# Reading the interface of a minibinder against an NTF2 family protein

The target is a nuclear transport factor 2 (NTF2) family protein from Bacteroidota, or possibly one domain of it.

Target sequence: MKQWKLAIAAVLIFSSTWNAGFAQTTAEEKAVAAVINKMFDAMRQADSVGIIQAFAANAHMETIAKTKQQTDTVRGNTVAQFASSITKQKAGALDERITIGAIHIDGNMATAWTPYQFYFNGQFSHCGVNSFQLVKLNGEWKIQYIIDTRRKDNCL

Starting 92-residue binder: MEEFMNSKAAELQSDGVLDEDEAKDFRKKGKKYIKHLRKYIKEQRSSPSGGGPTEEELQADVEQKMIAFVFQHFFIDPEFLDDEVMENLVNN

Computed backbone of the complex, before any changes:
Amino acid sequence: MKQWKLAIAAVLIFSSTWNAGFAQTTAEEKAVAAVINKMFDAMRQADSVGIIQAFAANAHMETIAKTKQQTDTVRGNTVAQFASSITKQKAGALDERITIGAIHIDGNMATAWTPYQFYFNGQFSHCGVNSFQLVKLNGEWKIQYIIDTRRKDNCL
Amino acid sequence: MEEFMNSKAAELQSDGVLDEDEAKDFRKKGKKYIKHLRKYIKEQRSSPSGGGPTEEELQADVEQKMIAFVFQHFFIDPEFLDDEVMENLVNN
Repeated sequence: MKQWKLAIAAVLIFSSTWNAGFAQTTAEEKAVAAVINKMFDAMRQADSVGIIQAFAANAHMETIAKTKQQTDTVRGNTVAQFASSITKQKAGALDERITIGAIHIDGNMATAWTPYQFYFNGQFSHCGVNSFQLVKLNGEWKIQYIIDTRRKDNCL
Repeated sequence: MEEFMNSKAAELQSDGVLDEDEAKDFRKKGKKYIKHLRKYIKEQRSSPSGGGPTEEELQADVEQKMIAFVFQHFFIDPEFLDDEVMENLVNN
């Protein structure tokens, strides 16, 4: 009778710790995904405040592009420039549709890989992949960096 | 229309967003886009059904299409701005 009770307690302790660790990892992945989805929802709603709130204070945005000579280069915008540009758009004009391909978390750092298709004023514009770096600051996930690829064909 | 494009290019050069080559490219693509817009405006005014826009509605529509061109050029990719993309911006 006593050893049977100890065996049950050991099983419950193991299951409890396994479930607690699993639930916390899932909760952090959902929180990272939520910040990313909130940013694209803000973009879709032409909500510049929502854009700024999704990013860390010193965050920056980049894109891999081609020069006129067809060589690879990197172009950047500030978060403020991007947020300002979206206030001029109608709601629904900026429709970036993502899937979350991967999220990896190490403590207060996360990375995310999101294939996307971008629709501008209801028309397909381009597709690619977003590569995110996020940081957890004051208990909140914020986007620290994003870089993307852009193409008109061969969407994922 | 040309005044809007020239004013926008000058603004962005003054802000340091555009260098000389980028501003030249913007103006060149802007001239092509205005050609598409003029064709669109003519088509809207010539609608025989009587279901065409008022002049006030057409002016607002054209302003939005000019704003869309600016976004396409600077926040999407100027290298994507071919005739097909310009037609899509104008007709949607």

The site combines hydrophobic target residues, including F82, L94, F118 and F120, with polar and basic ones such as K68, R75, K88, H126 and R150. The binder meets it mainly through helix 3 and the following loop.

All structures and outcomes here are computed predictions, not laboratory measurements. Each mutant carries one or two swaps in the binder and is compared with the current lead, the best design up to that point.

## Helix 3 and its surroundings

Binder I67, in helix 3, rests against target K88. Is I67Y a favorable change for binding?

Prediction: Yes, highly favorable, and this mutant becomes the current lead. Y67 still touches target K88 and adds a backbone hydrogen bond to target Q89, while binder N92 loses its hydrogen bond to target Q123. The larger ring may seat this part of the helix better.

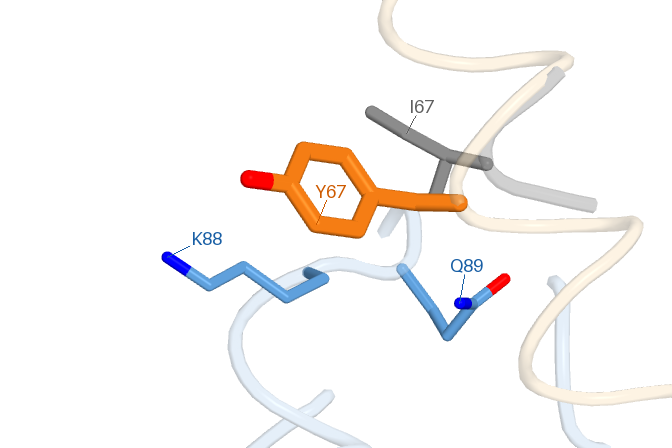
I67Y beside target K88 and Q89, with the old side chain gray, the new one orange and target residues blue. In every panel, a dashed line is a polar contact in that particular model; only those that persist from model to model count as bonds in the text.

Binder F75, in helix 3, touches target N77, Q81, F82 and S85 and makes a backbone hydrogen bond to R150. In the binder's loop, F80 lies against target H126, R150, R151 and K152. Will F75K with F80N let the binder engage more strongly?

Prediction: No, far less strongly. The mutant cannot be placed reliably on the target. Losing both rings probably removes much of the packing, though the two effects cannot be separated.

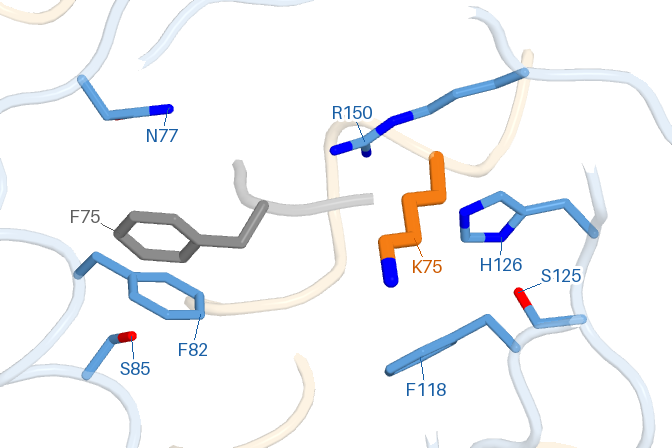
F75K, overlaid on the earlier design's pose, with target N77, F82, S85, F118, H126 and R150.

Binder D25, in helix 2, touches target K68. Binder I76, in helix 3, nestles against target F118, F120 and H126, with a backbone hydrogen bond to R150. Does the mutant with D25E and I76S bind better or worse than the current lead?

Prediction: Far worse, with no dependable bound arrangement. A small, polar serine plausibly suits this aromatic patch poorly, although D25E may contribute.

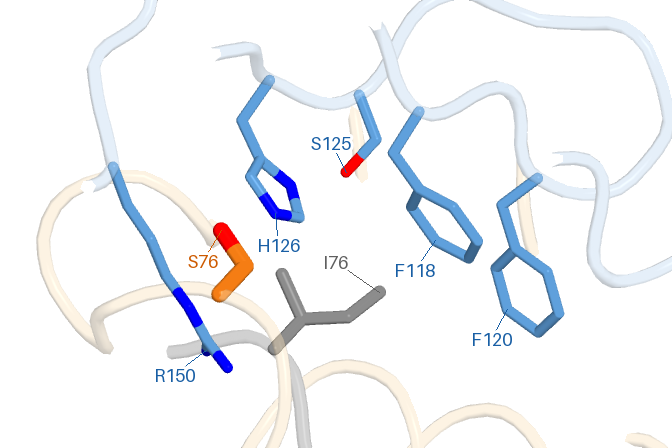
I76S with target F118, F120, S125, H126 and R150.

Binder D25 contacts target K68, while the binder's loop residue P78 only grazes target R75. Is D25W with P78M a favorable change?

Prediction: No, unfavorable. W25 still meets target K68 and M78 still grazes target R75, so the contacts do not explain the drop.

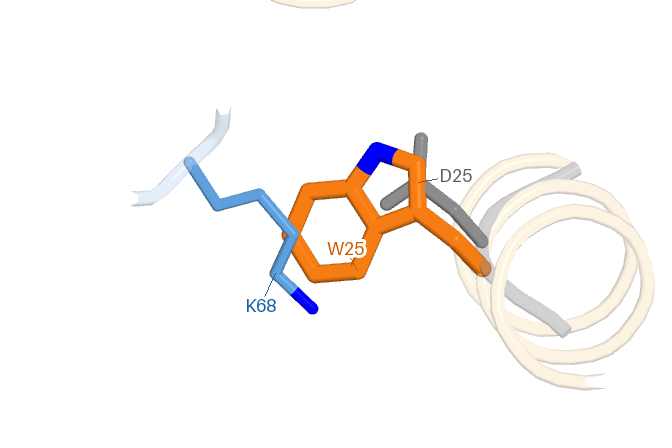
D25W beside target K68.

## Where helix 3 meets the loop

Binder F80 lies across target H126, R150, R151 and K152. Will F80M alone strengthen the interaction?

Prediction: No, it weakens greatly, and no convincing placement emerges. A flat ring probably fits against histidine and the long basic side chains in a way that flexible methionine cannot.

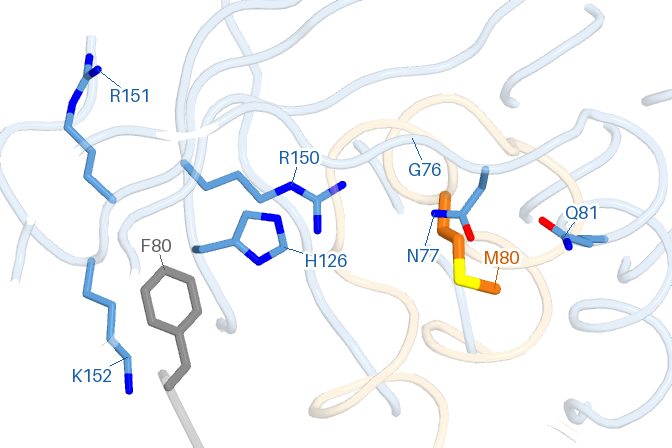
F80M, overlaid on the earlier design's pose, with target residues including H126, R150, R151 and K152.

Binder F74, in helix 3, only brushes target R75 and N77. Does F74V bind better or worse than the current lead?

Prediction: Better; modelled binding improves, and F74V is carried forward. V74 makes the same faint contacts, which leaves the gain unexplained. Perhaps a smaller side chain is easier to accommodate here.

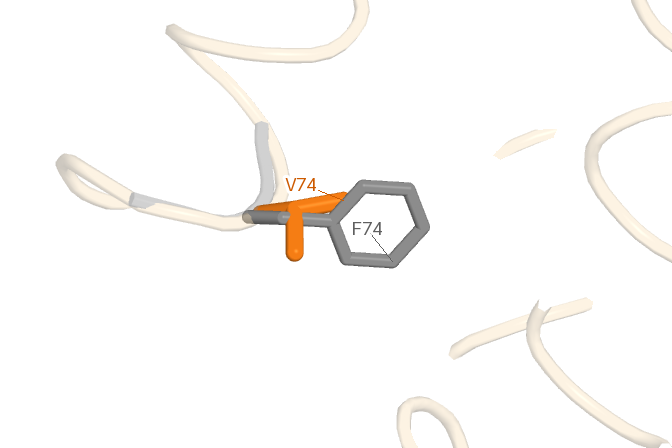
F74V, with no target residue near enough to be drawn.

Binder F75 sits against target N77, Q81, F82 and S85, and binder F80 against target H126 and R150 through K152. Would you call F75R with F80Y favorable?

Prediction: No, highly unfavorable. R75 in the binder hydrogen-bonds to target S85 and the Q81 backbone and keeps its backbone bond to R150, but its packing shrinks to S85. Binder Y80 hydrogen-bonds to the backbone of target R150 and R151, while binder F71 loses target F82. The added polar bonds apparently cannot replace the lost packing, though neither swap is tested alone.

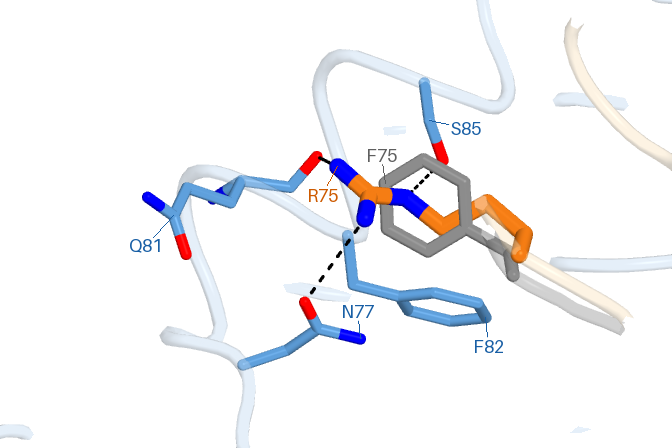
F75R with target N77, Q81, F82 and S85.

## Helix 2 and the hydrophobic face of helix 3

Binder E22, in helix 2, has only marginal contact with target R75. Will E22G let the binder engage more strongly?

Prediction: No, about as strongly, so the current lead stays. G22 has no lasting target contact, and binder F80 loses its contact with target R151. The glutamate seems to contribute little.

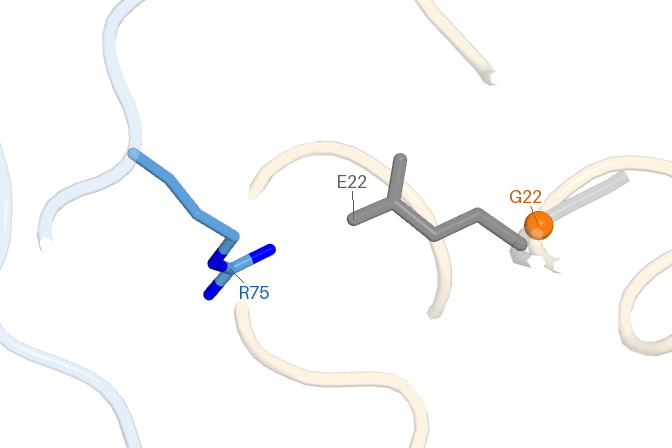
E22G near target R75.

Binder I76 fits against target F118, F120 and H126, with backbone hydrogen bonds to target R75 and R150. Suppose you are considering ordering I76L: does it bind better or worse?

Prediction: Far worse; expected binding drops sharply. L76 keeps target F118 and F120 but loses H126 and both backbone bonds, although binder E22 gains a salt bridge to target R75. Leucine is similarly hydrophobic, so isoleucine's branching near the backbone is probably what fits.

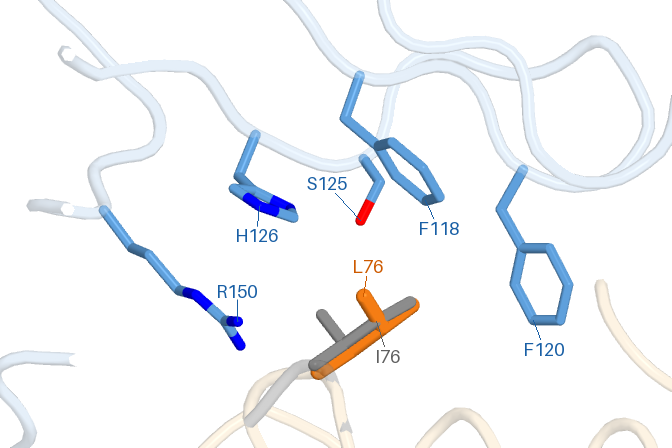
I76L with target F118, F120, S125, H126 and R150.

Binder D25 forms a salt bridge with target K68, and binder F71, in helix 3, contacts target F82, S85, Q89, L94 and F120. Is D25K with F71L favorable?

Prediction: No, strongly unfavorable. K25 loses target K68, whereas L71 keeps its neighbors and adds target I86. Binder E11, L12 and D15 gain contacts with target Q81, but binder Q64, Y67 and F80 each lose an interaction. Charge repulsion, loss of the ring or both may shift the binder.

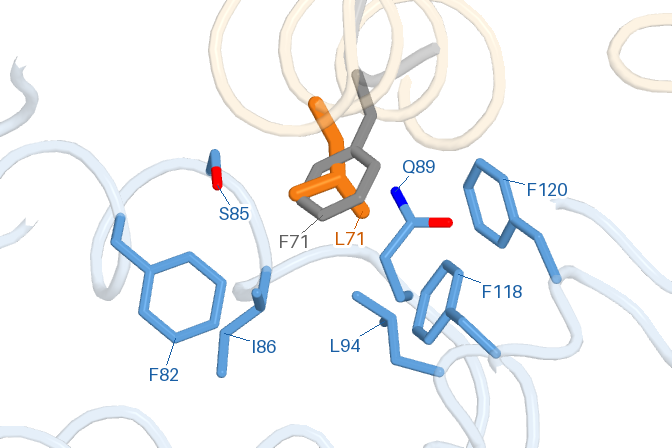
F71L with target F82, S85, I86, Q89, L94, F118 and F120.

## The loop and the rim of the site

Binder H73, in helix 3, skims target R75, while binder F80 covers target H126, R150, R151 and K152. Will H73F with F80W let the binder engage more strongly?

Prediction: Yes, more strongly, and both swaps join the current lead. F73 has no persistent target contact, and W80 keeps the same partners. Binder D25 and F71 stop packing against target K68 and S85, respectively. Tryptophan may cover its patch more fully, but H73F could also help.

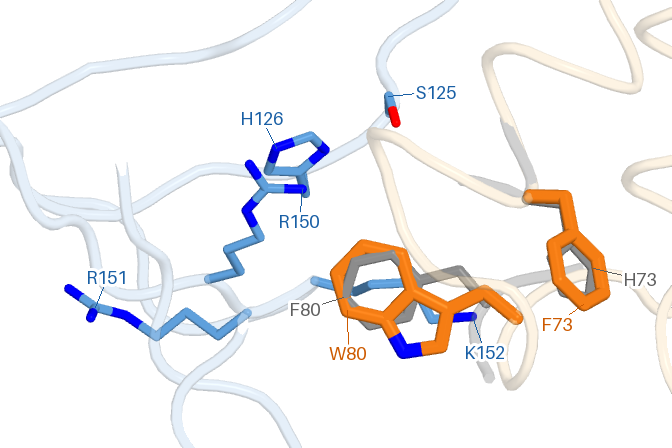
F80W and H73F with target S125, H126, R150, R151 and K152.

Binder P78 scarcely reaches target R75. Does P78W bind better or worse than the current lead?

Prediction: Worse; computed binding drops. W78 meets target K68 while binder E79 loses that contact, and binder F71 regains target S85. Both mutants that replace this proline fare worse, suggesting that its rigidity shapes the loop.

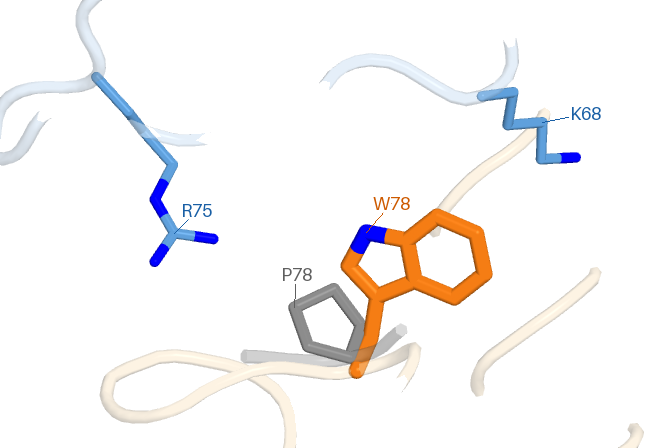
P78W with target K68 and R75.

Binder Q64, in helix 3, lightly brushes target Q89 and K90. Is Q64S a favorable change?

Prediction: Neutral, neither favorable nor harmful, and it is not kept. S64 grazes only target K90, consistent with a peripheral role.

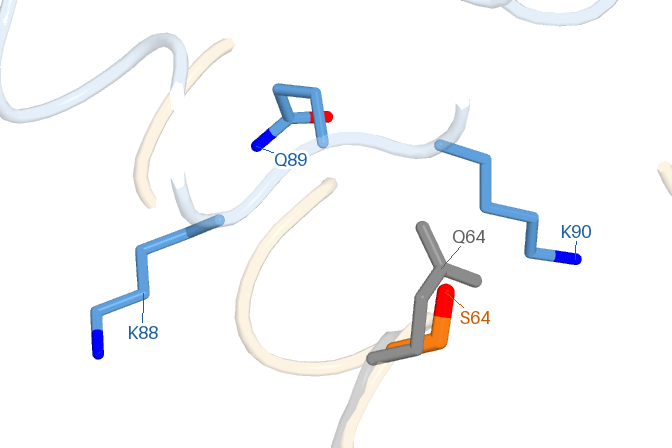
Q64S with target K88, Q89 and K90.

## The loops and helix 3

Binder V17, in an earlier loop, leans on target Q81. Will V17I strengthen the interaction?

Prediction: No, it remains about as strong, and valine stays. I17 also touches target Q81, so the extra carbon appears to add little.

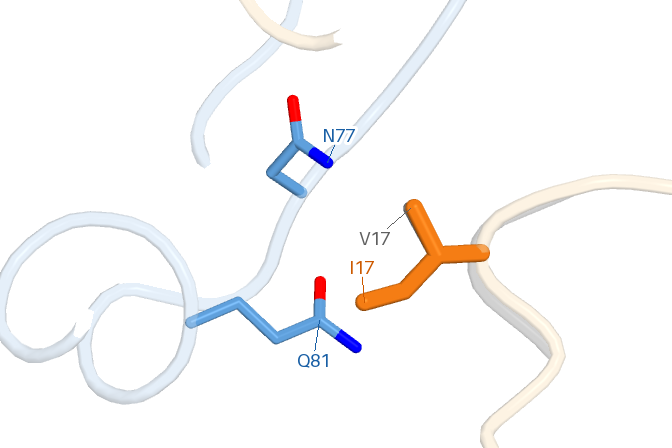
V17I with target N77 and Q81.

Binder M66, in helix 3, makes no consistent target contact, while binder I76 presses against target F118, F120 and H126. Does M66L with I76G bind better or worse?

Prediction: Far worse. L66 stays out of contact, and G76 makes backbone hydrogen bonds to target R75 and R150 but loses the packing. Binder Q72 gains target F120, while binder F75 and N92 lose interactions with target Q81 and K90, respectively. The missing isoleucine side chain is the likelier cause, though this pair does not isolate it.

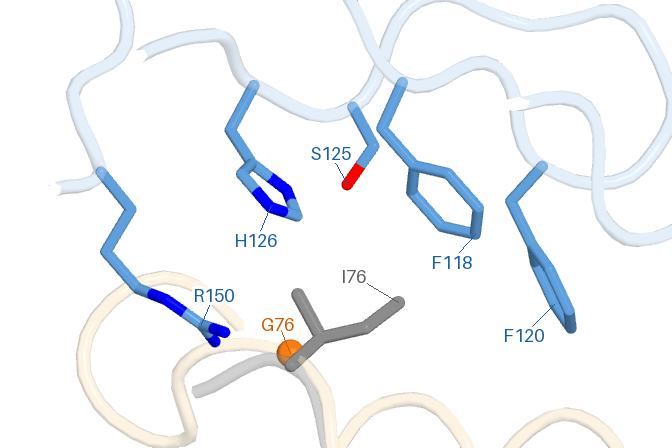
I76G with target F118, F120, S125, H126 and R150.

The binder's loop residue E79 rests against target K68. Is E79T favorable for binding?

Prediction: Neutral, so the current lead is unchanged. T79 gives up target K68 and just brushes target K66, suggesting that the original contact is dispensable.

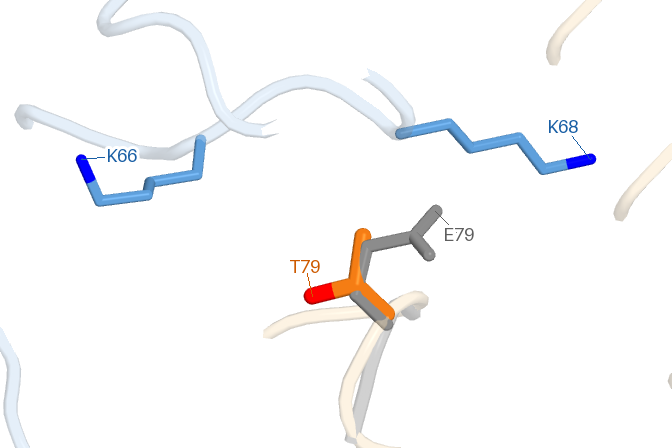
E79T with target K66 and K68.

## The whole interface

The best design overall carries I67Y, H73F, F74V and F80W, and is predicted to bind far better than the start.

Its sequence: MEEFMNSKAAELQSDGVLDEDEAKDFRKKGKKYIKHLRKYIKEQRSSPSGGGPTEEELQADVEQKMYAFVFQFVFIDPEWLDDEVMENLVNN

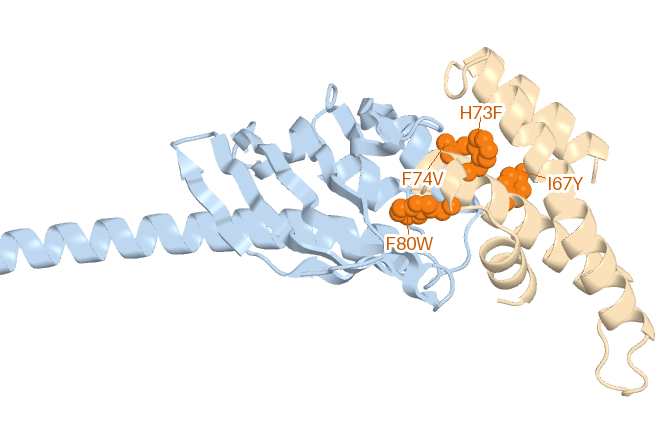
The final complex, with the target pale blue, the binder pale orange and side chains that differ from the start shown as orange spheres.

The predictions favor an interface carried by binder positions 71, 75, 76 and 80. Position 76 prefers isoleucine against target F118, F120 and H126. Position 80 prefers a broad aromatic ring against target H126 and R150 through K152, with tryptophan doing best in company with H73F. Phenylalanines at binder 71 and 75 appear to suit the patch around target F82, though that evidence comes from paired swaps. Nearby, the binder benefits from tyrosine at 67, valine at 74 and a retained proline at 78.

The swaps tried at binder 17, 22, 64 and 79 make little difference. The predictions argue against shrinking or reshaping I76, removing the central rings, or trading close hydrophobic packing for extra hydrogen bonds.